The target was Immunity protein 50 from Enterobacterales: MDSSDKMIFWNELDGAALLNRVFSEPVKISHVELFDFSVNRNGPSVIVSFDLIDQLPDKAPPKWGEFNRCRCGINCGGVDELEINGISTRLNALVIISSIDGTNYVRFLSEKFKLSLKCKHIQFMGPSVYLDG

The starting binder was a nanobody, numbered sequentially along its chain: EVQLVESGGGLVQPGGSLRLSCVGSGRTFSDTLPGWYRQAPGQEPEFLARILDDGDLVYADSVKGRFTISRDLAKSTVYLQMDYLKPEDTAVYYCNALFLSSIDDAWGQGTQVTVSS

All structures and binding outcomes were computed predictions, not laboratory measurements.

Design 1 carried the mutation R to N at position 50, in CDR2, and was predicted to underperform the incumbent, the best design so far (here the starting nanobody). Binder R50 had only grazed target L109, and the shorter asparagine made no consistent contact. Binder framework residue F47 gained a backbone hydrogen bond with target E111, so the contacts did not clearly explain the decline.

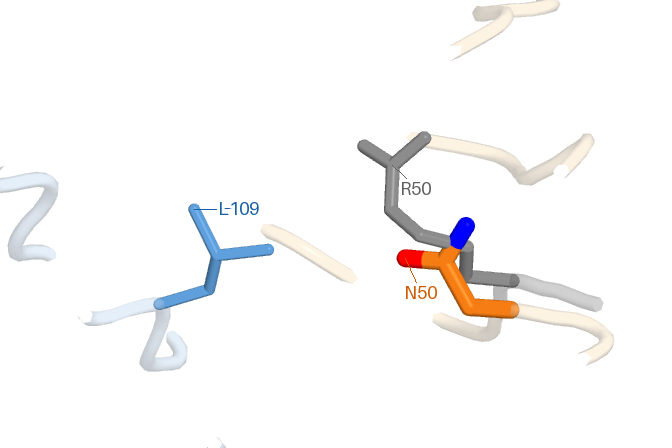
R to N at position 50 with target L109; the old side chain is gray, the new one orange and the target blue. Only one of the repeated predictions is pictured each time, with dashes for its possible hydrogen bonds; only those that persist from model to model count as bonds in the text.

Following L to N at position 98, in CDR3, design 2 was predicted to bind far more weakly. Binder L98 had rested against target R107, whereas the mutant could not be placed reliably on the target. Leucine probably suited the hydrocarbon stem of that arginine better than a small, polar amide did.

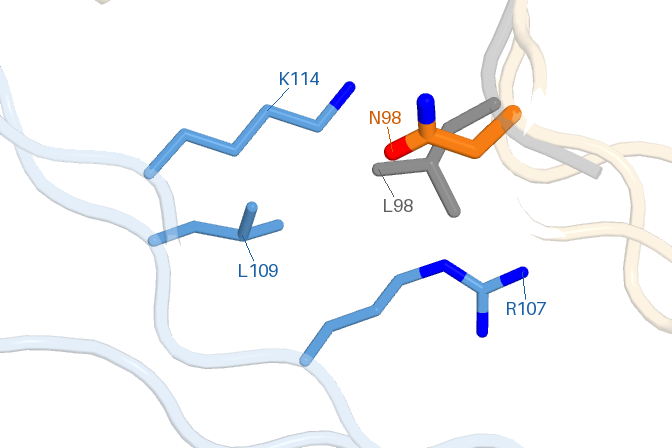
L to N at position 98, with target R107, L109 and K114.

Introduced in design 3, S to Y at position 101, in CDR3, was a predicted improvement for binding. Tyrosine kept the serine's backbone hydrogen bond to target Y105 and added packing against target S4, S98, S99 and I100. Its ring probably covered surface that serine could not reach. This design became the incumbent.

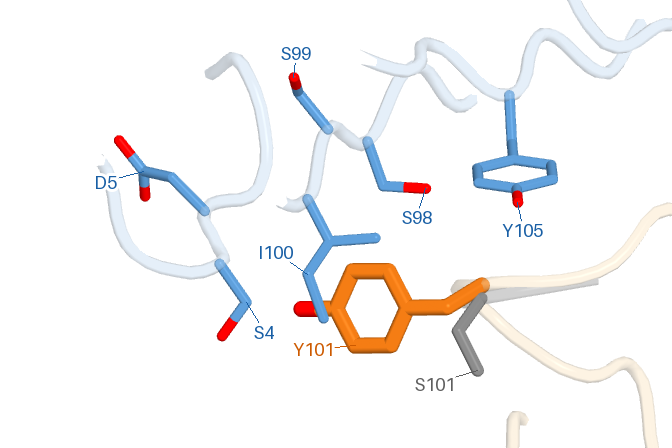
S to Y at position 101, with target S4, S98, S99, I100 and Y105.

Design 4 carried L to S at position 100, in CDR3, and was predicted to fall far short of the incumbent. Binder L100 had made a backbone hydrogen bond to target S98, and the mutant had no dependable binding mode. Serine could supply the same backbone bond, so that contact did not explain the loss.

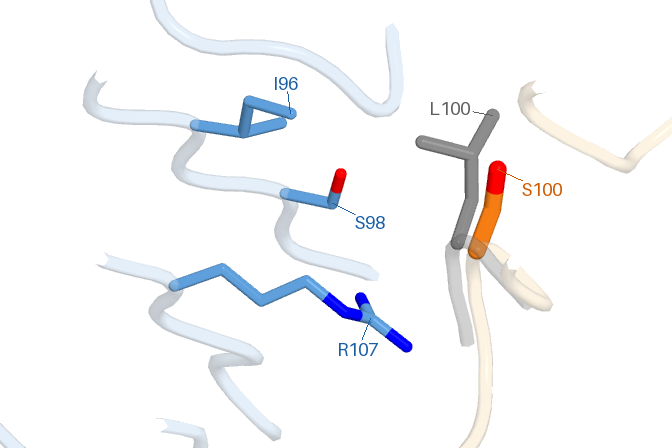
L to S at position 100, with target I96, S98 and R107.

Following L to I at position 52, in CDR2, and I to V at position 103, in CDR3, design 5 was predicted to bind about as strongly as the incumbent. Binder residue 52 shifted from target L94 to K6. Binder V103 retained packing against target E81, S116, L117 and K118 but lost a backbone hydrogen bond to target R107. Gains and losses, including others nearby, apparently balanced, and neither mutation was kept.

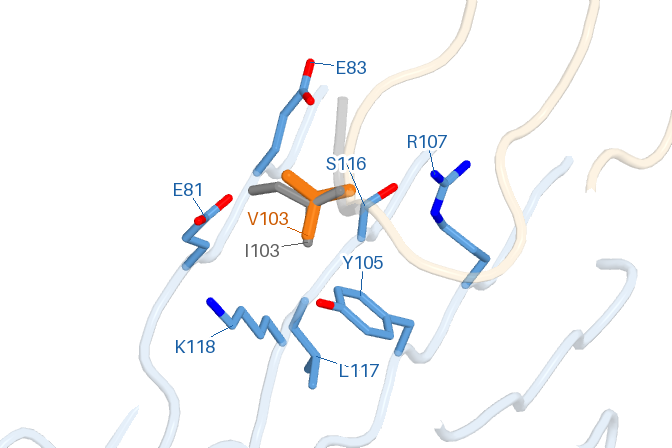
I to V at position 103, with target E81, R107, S116, L117 and K118.

Introduced together in design 6, L to S at position 100 and D to Y at position 104 were a large predicted setback. The original CDR3 residues had formed backbone hydrogen bonds to target S98 and R107, respectively, and no reliable complex emerged after the change. Since the serine alone had been similarly damaging, the tyrosine's effect could not be judged.

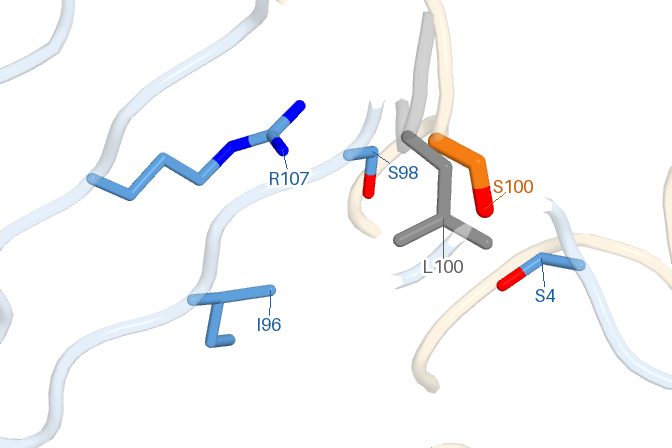
L to S at position 100, with target S4, I96, S98 and R107.

Design 7 combined L to S at position 100 with Y to K at position 101 and was predicted to underperform the incumbent by a wide margin. Its placement on the target was uncertain. Lysine removed the ring that had lain against target S4 and S98 to I100, but the serine could have accounted for the decline by itself.

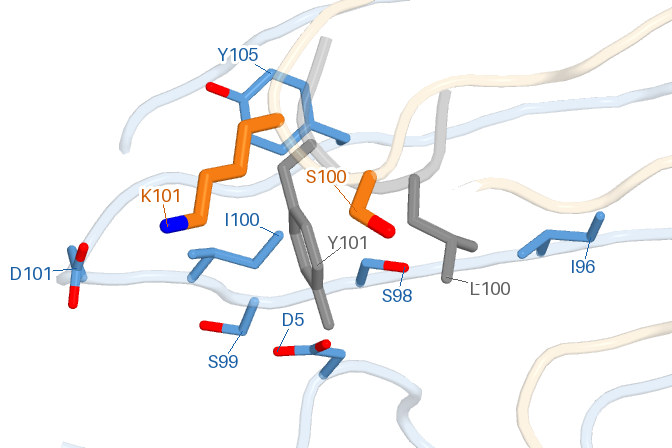
Y to K at position 101 and L to S at position 100, with target I96, S98, I100 and Y105.

Following F to D at position 99 and Y to H at position 101, design 8 was predicted to bind more weakly. These CDR3 positions kept their backbone hydrogen bonds to target R107 and Y105, although binder D104 lost its own to target R107. Histidine gained a hydrogen bond to target D5 but packed only against target I100. Reduced packing may have mattered, though neither mutation was tested alone.

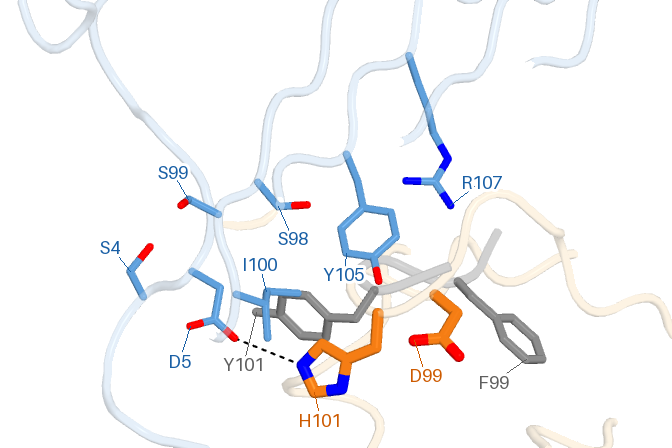
Y to H at position 101 and F to D at position 99, with target D5, I100, Y105 and R107.

Introduced in design 9, L to R at position 52 and L to F at position 100 were a large setback for predicted binding. Binder L52 had touched target L94, and binder L100 had hydrogen-bonded through the backbone to target S98. The mutant could not be positioned with confidence. A charge beside the target leucine, extra bulk in CDR3, or both may have been responsible.

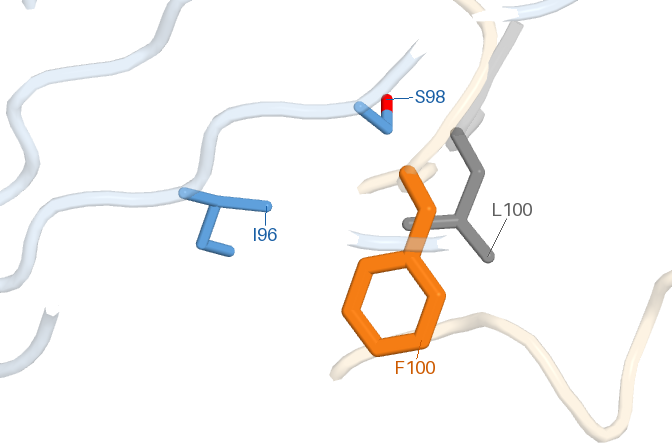
L to F at position 100, with target I96 and S98.

Design 10 carried L to W at position 98 and was predicted to roughly match the incumbent. Leucine had contacted target R107 and L109, while tryptophan reached target L109, S110 and K114. Elsewhere, the binder gained packing on target I96 but lost contacts with target K28, L94 and K118. The position seemed to tolerate hydrophobic bulk without profiting from it, and leucine was retained.

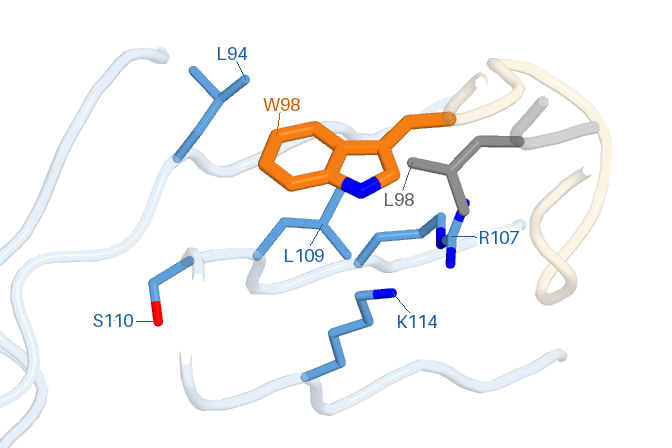
L to W at position 98, with target R107, L109, S110 and K114.

Following D to Q at position 56, in CDR2, and Y to W at position 101, design 11 was expected to bind far more weakly. It adopted no well-defined orientation on the target. Binder D56 had only brushed target K28, whereas binder Y101 had packed broadly. A poorly fitting indole was therefore a plausible cause, but the lost negative charge could not be excluded.

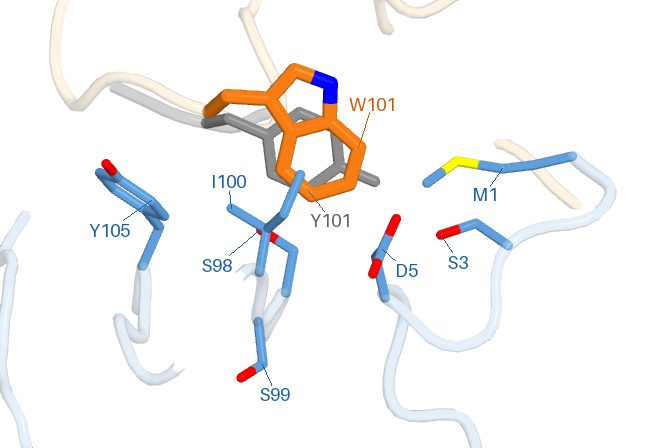
Y to W at position 101, with target M1, S3, D5, S98, I100 and Y105.

Introduced in design 12, D to Y at position 54, in CDR2, was about neutral for predicted binding. A salt bridge with target K28 gave way to packing against target I8, and binder L100 gained packing against target S98. The exchange appeared even, and the aspartate stayed.

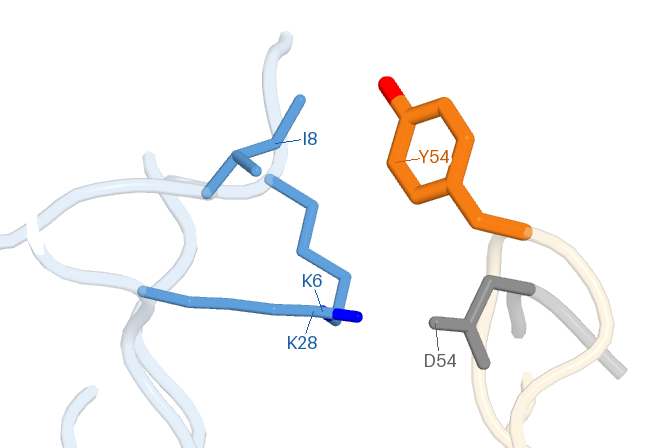
D to Y at position 54, with target K6, I8 and K28.

Design 13 combined L to Y at position 33, in CDR1, with L to S at position 100 and was predicted to outperform the incumbent by a wide margin. Binder Y33 kept the leucine's contact with target I96 and also reached target K6, while binder S100 preserved the backbone hydrogen bond to target S98. Binder L52 gained packing against target K6 and I96, and binder D56 formed a salt bridge with that lysine. Contacts with target S4, K28 and L109 were lost.

Because the serine alone had been strongly unfavorable, the gain pointed to the tyrosine, either by itself or in cooperation with the serine. Its ring may have supported the lysine's hydrocarbon stem, perhaps using space freed at position 100. Both mutations passed into the new incumbent.

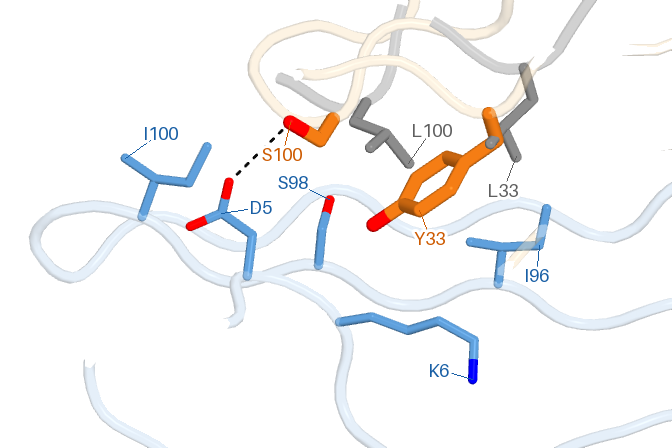
L to S at position 100 and L to Y at position 33, with target K6, I96 and S98.

Following Y to W at position 33 and Y to L at position 101, design 14 was predicted to bind far more weakly. Binder W33 still lay against target K6 and I96. Binder L101 kept the backbone hydrogen bond to target Y105, by then the tyrosine's only steady contact, and packed against target I100 and Y105. The contacts thus did not explain the loss, and neither mutation could be singled out.

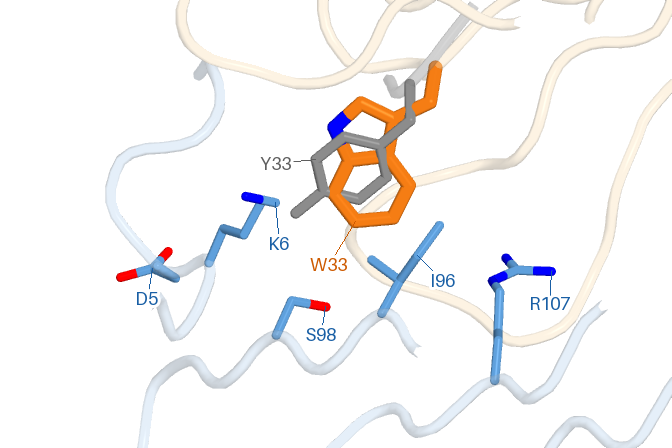
Y to W at position 33, with target K6, I96 and S98.

Introduced in design 15, D to S at position 53, in CDR2, and D to E at position 105, in CDR3, were a predicted improvement. Binder D53 had lacked a persistent contact, whereas serine touched target K6. Binder E105 maintained the salt bridge with target K114, possibly with better geometry from its longer side chain. Their separate contributions were unresolved, and both were kept.

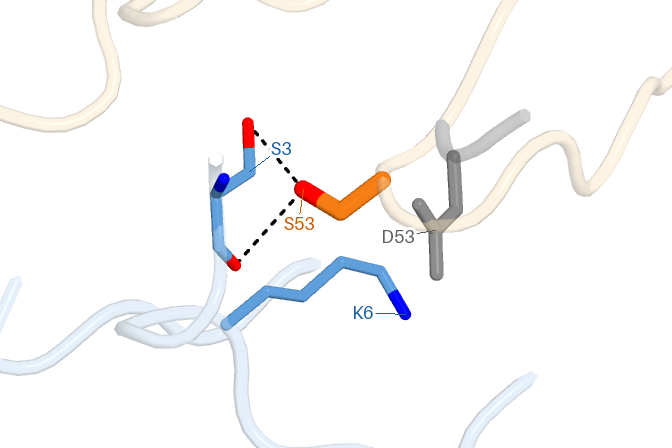
D to S at position 53, with target S3 and K6.

Design 15 was the best overall, with a confidently modelled interface and far better predicted binding than the starting nanobody. It had acquired Y33, S53, S100, Y101 and E105: EVQLVESGGGLVQPGGSLRLSCVGSGRTFSDTYPGWYRQAPGQEPEFLARILSDGDLVYADSVKGRFTISRDLAKSTVYLQMDYLKPEDTAVYYCNALFSYSIDEAWGQGTQVTVSS

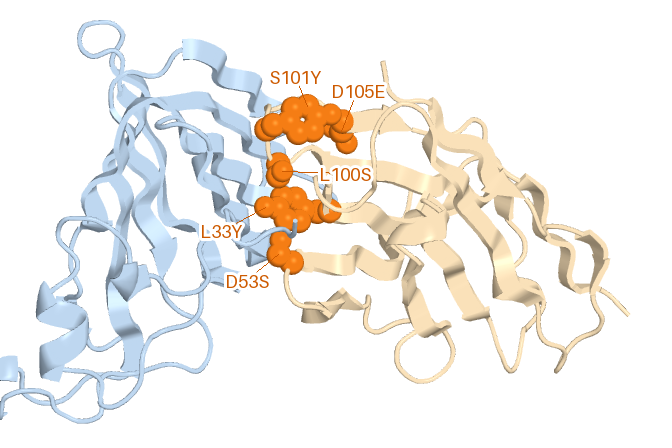
The final complex, with the target pale blue, the binder pale orange and side chains that differ from the start as orange spheres.

The predictions favored a CDR3 whose positions 99 to 104 formed backbone hydrogen bonds with target S98, Y105 and R107. Around these bonds, they favored a hydrophobic side chain at binder position 98, tyrosine at 101, a branched aliphatic residue at 103 against target E81 and S116 to K118, and an acid at 105 facing target K114. A second patch, target K6, L94 and I96, was best served by binder Y33 and L52, with S53 alongside. Serine at binder position 100 was favored only together with Y33.

The predictions argued against asparagine at binder position 50 or 98, and against serine at 100 while 33 remained leucine. Every design that replaced either acquired tyrosine also fared worse, as did the one with binder R52 and F100, although each of these carried a pair of mutations whose effects were not separated.